Fitting a nanobody to the thiamine biosynthesis protein ThiS

A histidine sits at the end of a helix on ThiS, offering a ring that can both pack and hydrogen-bond. Beside it lie a methionine and a stretch of beta strand. This is the site our nanobody (VHH) faces.

The target, from a Gammaproteobacteria bacterium: MNVILNGKKIFLEKKLSLNDFLIMHNLKENNIVIEINRNIITKSLWHDYELKNNDKIEIITAVGGG

The starting nanobody: QVQLQESGGGLVQAGGSLRLSCAASERISSFNDMGWFRQAPGREREFLAQIAISYGVAYYAESVKDRTTISRDNAKNTVYLEMNNLNADDTGIYFCAALRGGILALYPENAYWGQGTQVTVSS

In silico complex, binder last:
Amino acid sequence: MNVILNGKKIFLEKKLSLNDFLIMHNLKENNIVIEINRNIITKSLWHDYELKNNDKIEIITAVGGG
Amino acid sequence: QVQLQESGGGLVQAGGSLRLSCAASERISSFNDMGWFRQAPGREREFLAQIAISYGVAYYAESVKDRTTISRDNAKNTVYLEMNNLNADDTGIYFCAALRGGILALYPENAYWGQGTQVTVSS
């Protein structure tokens, strides 16, 4: 399926929930905000959200202090 | 010290295929993502593909998804790129990259990089 990930057009070889996607990239325990199609998906909803074709996903990470 | 060594570049005919290898100096299971970028002369470095090493899940740039395959072989500490139907626009330096956490396509600045291998497509 195709998604737009932080403005990049990416083809995902597999269907994934948002939670599984974040786990796969070791992002779940980071201080991040997930916006999909201009809607914030809160952490309590990550397990229930299935990524859909043409989802516009924005991953917003807190800037780490050095 | 992480070292990534690309091989398999060179001169290829238009319509042909490339098959690149990236050998890592450590077990590739220590990385979250490994993948490939390329840089044509005068252009910015461009994401092509990545694979989540533990899960075997591949992501592709939409522009090349139909002719590109990424794979890994954990036993050989190696990641592979195959691209078919090459044309002149595919000429450039192809780089292997490895990232310990995050998404390689989004966080290339945090990755370890190989030196690159030249691919030249002739008509």

All structures and outcomes here are model predictions, untested by experiment. Numbering is sequential along each chain, with no antibody scheme. Each trial mutates the nanobody and is compared with the parent, the best design so far.

Q: The nanobody's Asn32 hydrogen-bonds to the target's Met24 backbone, Asp33 bonds to its His25, and Val57 rests on its Lys14 and Met24. What happens with leucine in place of Asn32, histidine in place of Asp33 and leucine in place of Val57?

A: Predicted binding is much weaker, with no reliable pose. Disturbing two polar contacts to the helix may explain it.

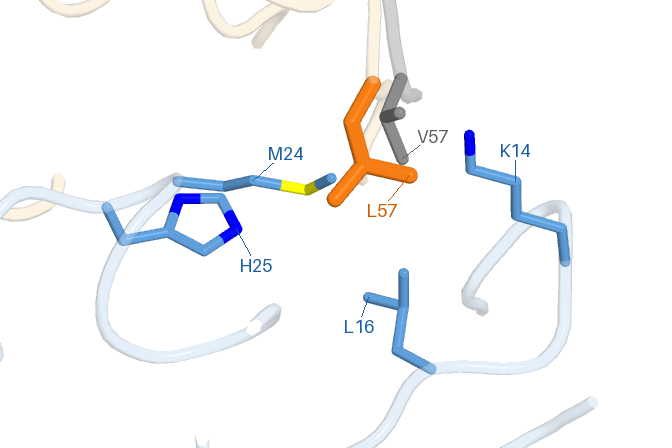
Leucine in place of Val57 near the target's Lys14 and Met24, with the old side chain gray, the new one orange and the target blue. Only one of the repeated predictions is pictured each time, with dashes for its possible hydrogen bonds; the text counts only contacts that most of the models share.

Q: Tyr59 covers the target's Ile10, Leu12 and Phe21 and bonds to its His25. Gly102 also bonds to that histidine, through backbone, while Tyr107 grazes the target's Ile59 and Thr61. What about tryptophan in place of Tyr59, tyrosine in place of Gly102 and leucine in place of Tyr107?

A: The modelled interface deteriorates sharply, and the nanobody's placement becomes uncertain. Tryptophan may be too bulky, though no mutation is isolated.

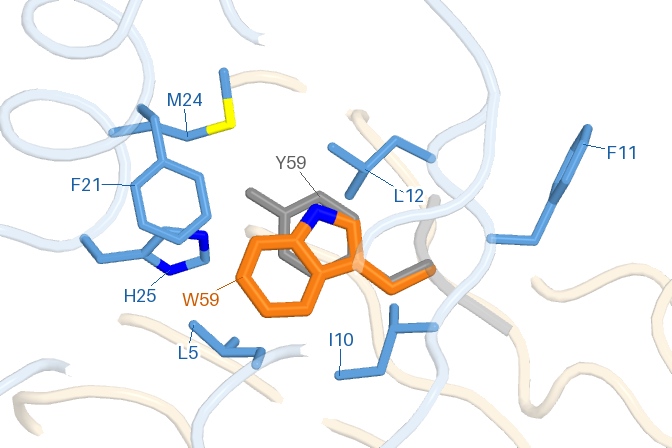
Tryptophan in place of Tyr59, by the target's Ile10, Leu12, Phe21 and His25.

Q: Asn32 and Ala52 meet the target's Met24, and Ile103 sits among its Leu5, Phe21, His25 and Leu27. How do aspartate in place of Asn32, leucine in place of Ala52 and leucine in place of Ile103 fare?

A: They are predicted to destabilize the complex severely, leaving no trustworthy pose. One plausible cause is that aspartate cannot donate a hydrogen bond as asparagine does.

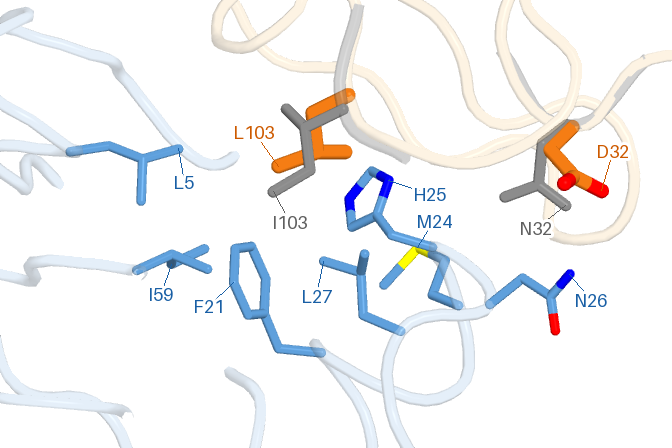
Leucine in place of Ile103 and aspartate in place of Asn32, overlaid on the parent's pose near the target's Phe21, Met24 and His25.

Q: Gln50 and Gly101 skim the target's His25, and Leu106 lies on its Leu5 and Asn6. What comes of glutamate in place of Gln50, leucine in place of Gly101 and isoleucine in place of Leu106?

A: The modelled interaction gets weaker. Leu101 reaches the target's Asn26 and Ile106 adds its Ile59, but Lys-free backbone bonding suffers: Ala58 and Gly102 each lose a hydrogen bond, which may outweigh the new packing.

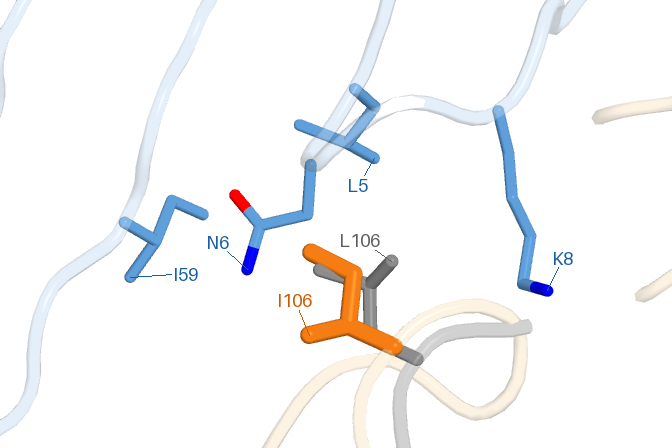
Isoleucine in place of Leu106, beside the target's Leu5, Asn6 and Ile59.

Q: In CDR2, Tyr55 and Val57 lean on the target's Met24, and Tyr59 bonds to its His25. What follows from glutamate in place of Tyr55, phenylalanine in place of Val57 and isoleucine in place of Tyr59?

A: The modelled interface improves, making this the parent. Phe57 spreads across the target's Leu12, Glu13, Lys14, Leu16 and Met24. The nanobody's Ile59 keeps the hydrophobic contacts of the tyrosine, while Gln50 now bonds to the target's His25. Broader coverage by the new ring is a likely contributor.

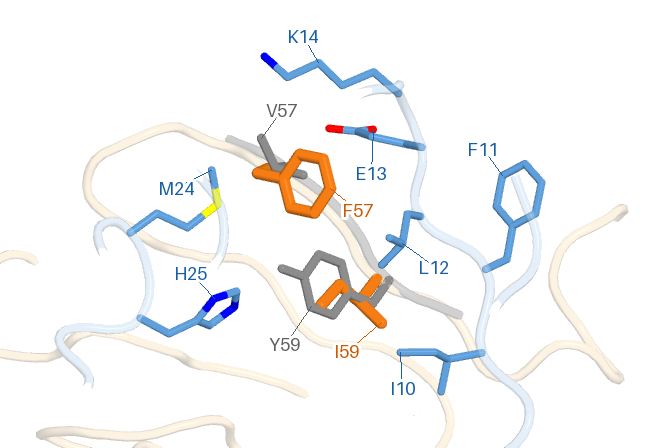
Isoleucine in place of Tyr59 and phenylalanine in place of Val57, facing the target's Ile10, Leu12, Lys14 and Met24.

Q: The nanobody's Ile59 covers the target's Ile10, Leu12 and Phe21, while Asp33 and Tyr107 touch only lightly. What about asparagine in place of Asp33, tyrosine in place of Ile59 and phenylalanine in place of Tyr107?

A: This is predicted to impair binding greatly. Tyr59 regains its bond to the target's His25, but Tyr60 loses its packing on the target's Phe11. Tyrosine may fit poorly beside Phe57, or Asp33's charge may be missed.

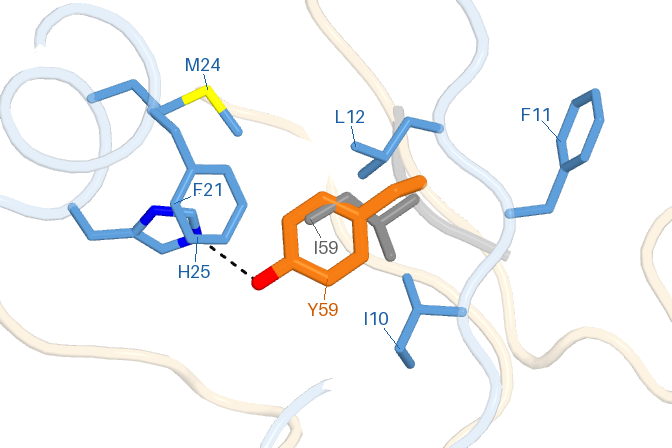
Tyrosine in place of the nanobody's Ile59, near the target's Ile10, Leu12, Phe21 and His25.

Q: Ala52 now only brushes the target's Met24. What does valine in place of Ala52 do alone?

A: Predicted binding is stronger, and valine is carried forward. It packs against the target's Met24 and His25, probably filling a small gap beside the helix.

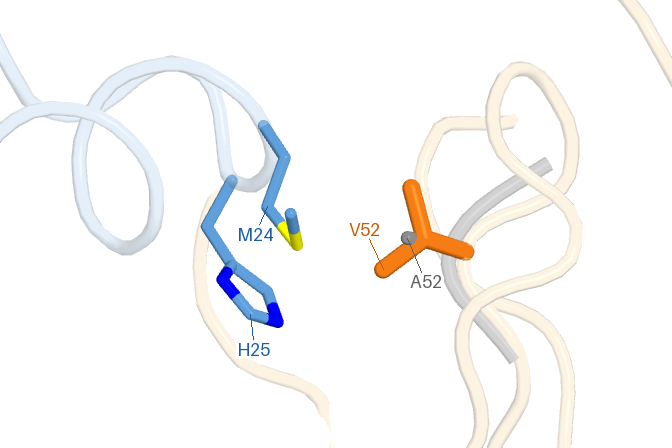
Valine in place of Ala52, next to the target's Met24 and His25.

Q: Val52 meets the helix, Gly56 grazes the target's Glu13, and Phe57 spans its Leu12 to Met24 patch. How about isoleucine in place of Val52, tyrosine in place of Gly56 and leucine in place of Phe57?

A: The modelled interaction gets far weaker. Ile52 keeps valine's contacts and Tyr56 finds no lasting partner. Leu57 holds only the target's Lys14 and Met24, suggesting that the ring's reach matters.

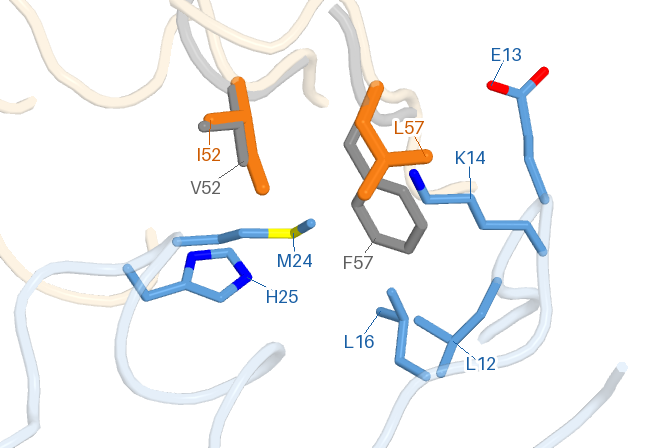
Leucine in place of Phe57 and isoleucine in place of Val52, by the target's Leu12, Lys14, Met24 and His25.

Q: Asp33 makes only glancing contact with the target's His25. What happens with tyrosine in place of Asp33?

A: This single mutation is predicted to destabilize the complex badly, and no dependable pose remains. Despite its light contact, the position may have little room for a large ring.

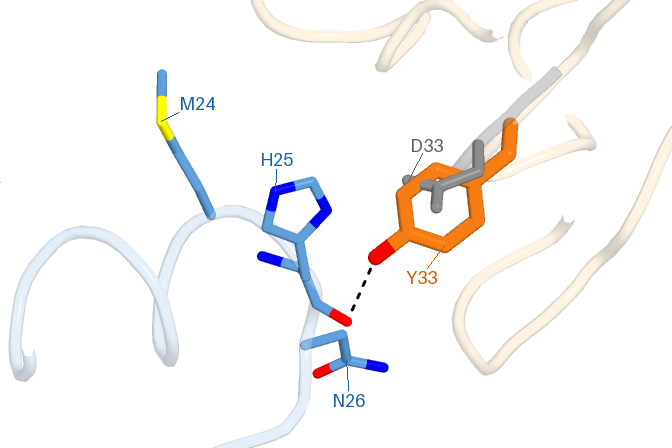
Tyrosine in place of Asp33, near the target's Met24, His25 and Asn26.

Q: Asn32, Gly101 and Ile103 all touch the target's His25. What about phenylalanine in place of Asn32, glutamine in place of Gly101 and histidine in place of Ile103?

A: Predicted binding is far weaker, with the pose unresolved. Phenylalanine cannot make asparagine's hydrogen bond, and polar histidine probably suits the hydrophobic hollow poorly.

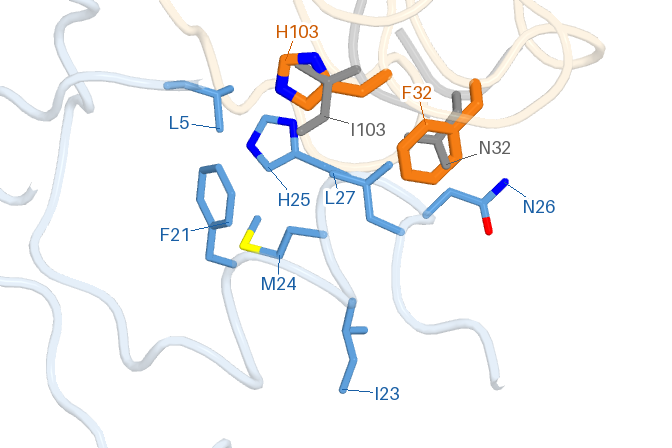
Histidine in place of Ile103 and phenylalanine in place of Asn32, around the target's Phe21, Met24, His25 and Leu27.

Q: In CDR3, Gly102 bonds to the target's His25, Ile103 packs beside its Phe21, and Ala105 skims its Lys8. How do threonine in place of Gly102, histidine in place of Ile103 and tryptophan in place of Ala105 fare?

A: The modelled interface deteriorates drastically, with no convincing pose. Histidine at 103 is again a suspect, although it is never tried alone.

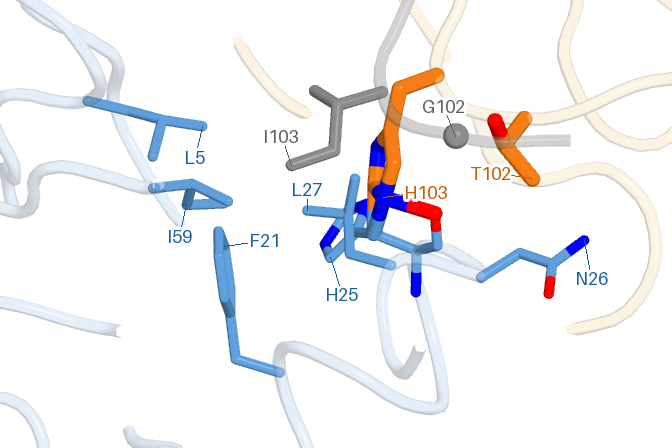
Histidine in place of Ile103 and threonine in place of Gly102, near the target's Leu5, Phe21, His25 and Leu27.

Q: Ser54 has no regular partner, Ala58 pairs with the target's Glu13 backbone, and Ala105 skims its Lys8. What comes of arginine in place of Ser54, lysine in place of Ala58 and valine in place of Ala105?

A: They are predicted to stabilize the complex, and all pass into the parent. Val105 packs on the target's Lys8, and Phe57 gains its Phe21. Lys58 keeps the backbone bonds, while Arg54 stays unpartnered. Added packing may help, as may positive charge near the target's Glu13, though no salt bridge appears.

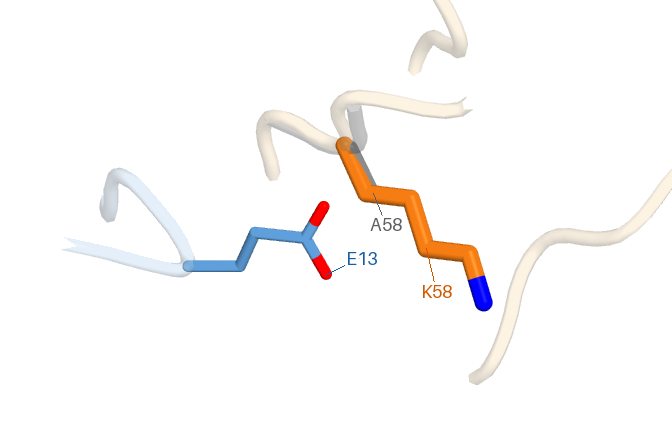
Lysine in place of Ala58, alongside the target's Glu13.

Q: Tyr107 brushes the target's Leu27, Ile59 and Thr61. What does arginine in place of Tyr107 do?

A: Predicted binding is essentially unchanged, so tyrosine stays. Arginine grazes only the target's Thr61, suggesting a peripheral position.

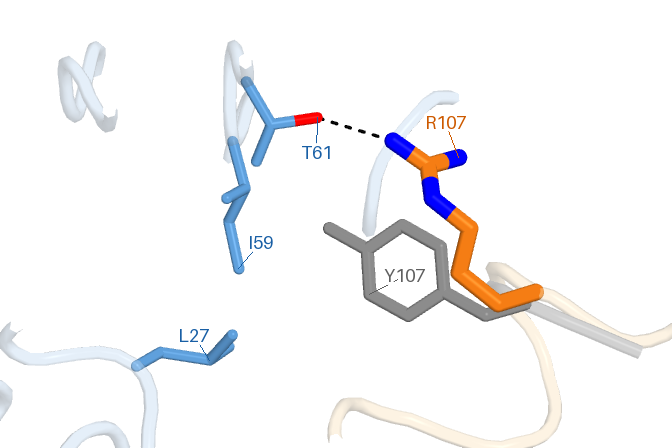
Arginine in place of Tyr107, near the target's Leu27, Ile59 and Thr61.

Q: Asp33 skims the target's His25, the nanobody's Ile59 reaches its Phe21, and Leu106 covers its Leu5, Asn6, Lys8 and Ile59. What about glutamate in place of Asp33, valine in place of Ile59 and tyrosine in place of Leu106?

A: The modelled interaction gets much weaker. Glu33 bonds to the target's His25, but Val59 falls short of its Phe21 and Tyr106 retains only its Asn6. Lost hydrophobic packing probably dominates.

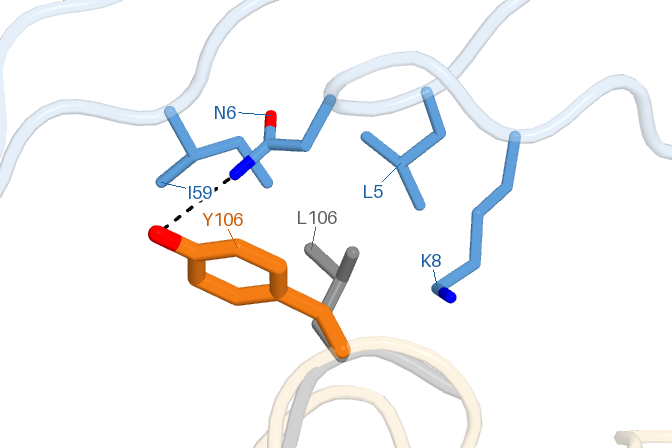
Tyrosine in place of Leu106, by the target's Leu5, Asn6, Lys8 and Ile59.

Q: Asp33 and Gly102 meet the target's His25, and Val105 rests on its Lys8. How about glutamate in place of Asp33, tyrosine in place of Gly102 and threonine in place of Val105?

A: These are predicted to impair binding. Glu33 gains a bond to the target's His25, Tyr102 keeps its backbone bond and adds the target's Leu27, and Thr105 stays put. The contacts do not explain the decline.

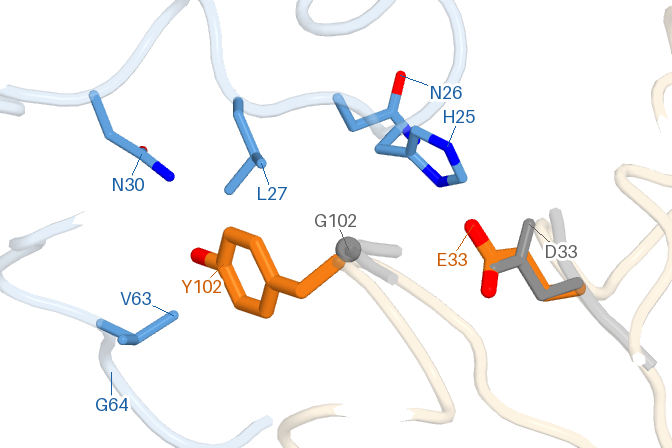
Tyrosine in place of Gly102 and glutamate in place of Asp33, near the target's His25, Asn26 and Leu27.

Q: Tyr107 still lies lightly on the target's Leu27, Ile59 and Thr61. What does aspartate in place of Tyr107 do?

A: The modelled interface holds about level, and the parent stands. Aspartate makes no lasting contact, so the ring seems to contribute little.

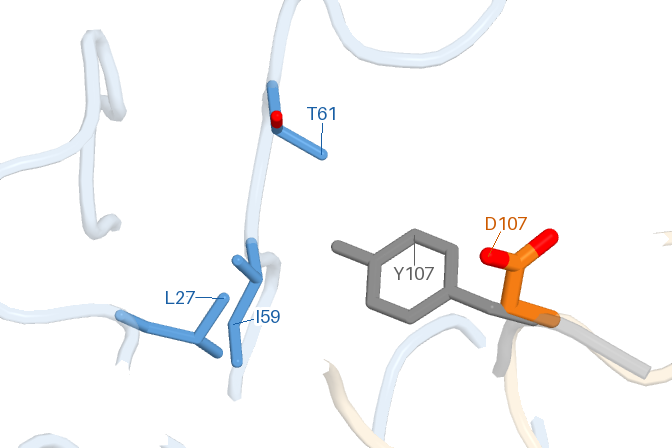
Aspartate in place of Tyr107, near the target's Leu27, Ile59 and Thr61.

Q: Glu55 leans on the target's Met24. What happens with alanine in place of Glu55?

A: Predicted binding is about the same, and glutamate is kept. Alanine loses the contact, which appears dispensable.

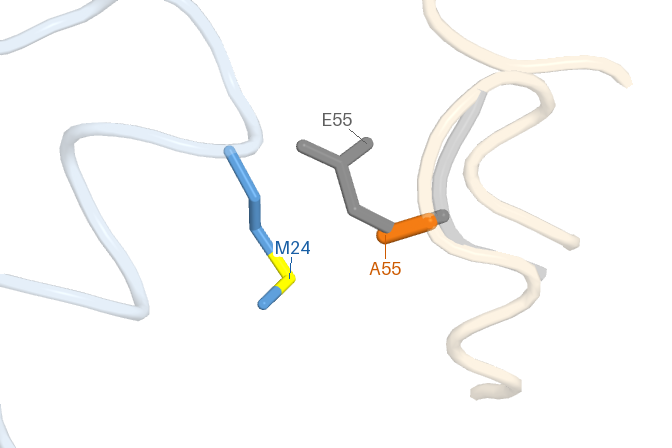
Alanine in place of Glu55, beside the target's Met24.

The best design carries Val52, Arg54, Glu55, Phe57, Lys58, Ile59 and Val105. Its modelled interface is confident, and predicted binding is far stronger than at the start.

Its sequence: QVQLQESGGGLVQAGGSLRLSCAASERISSFNDMGWFRQAPGREREFLAQIVIREGFKIYAESVKDRTTISRDNAKNTVYLEMNNLNADDTGIYFCAALRGGILVLYPENAYWGQGTQVTVSS

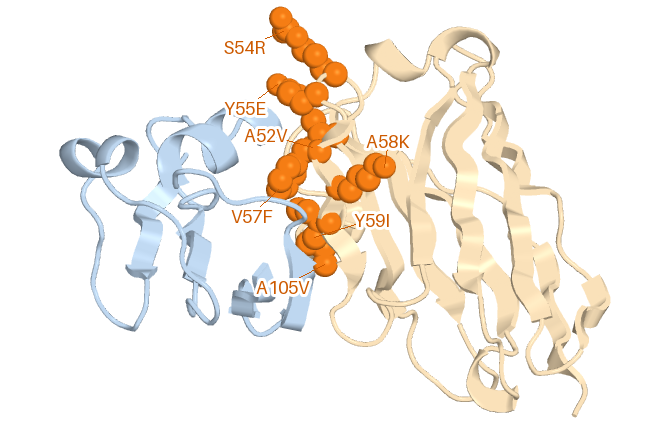
The final complex, with the target pale blue, the nanobody pale orange and the mutated side chains as orange spheres.

The predictions favor a binder that pairs backbone with the target's Lys9, Phe11 and Glu13, here through nanobody positions 62, 60 and 58, and surrounds the helix with well-sized hydrophobic groups. That means valine at 52, the strongest single piece of evidence for a gain, with phenylalanine at 57 and isoleucine at 59 over the target's Leu12 and Phe21. In CDR3, Ile103, Val105 and Leu106 cover the target's Leu5, Lys8 and Leu27 between them. Asn32 and Gly102 supply hydrogen bonds to the helix end.

The models argue against tyrosine at 33 and, less directly, against replacing Asn32, putting a polar ring at 103 or giving up packing for another bond to the target's His25. Nanobody positions 55 and 107 look forgiving.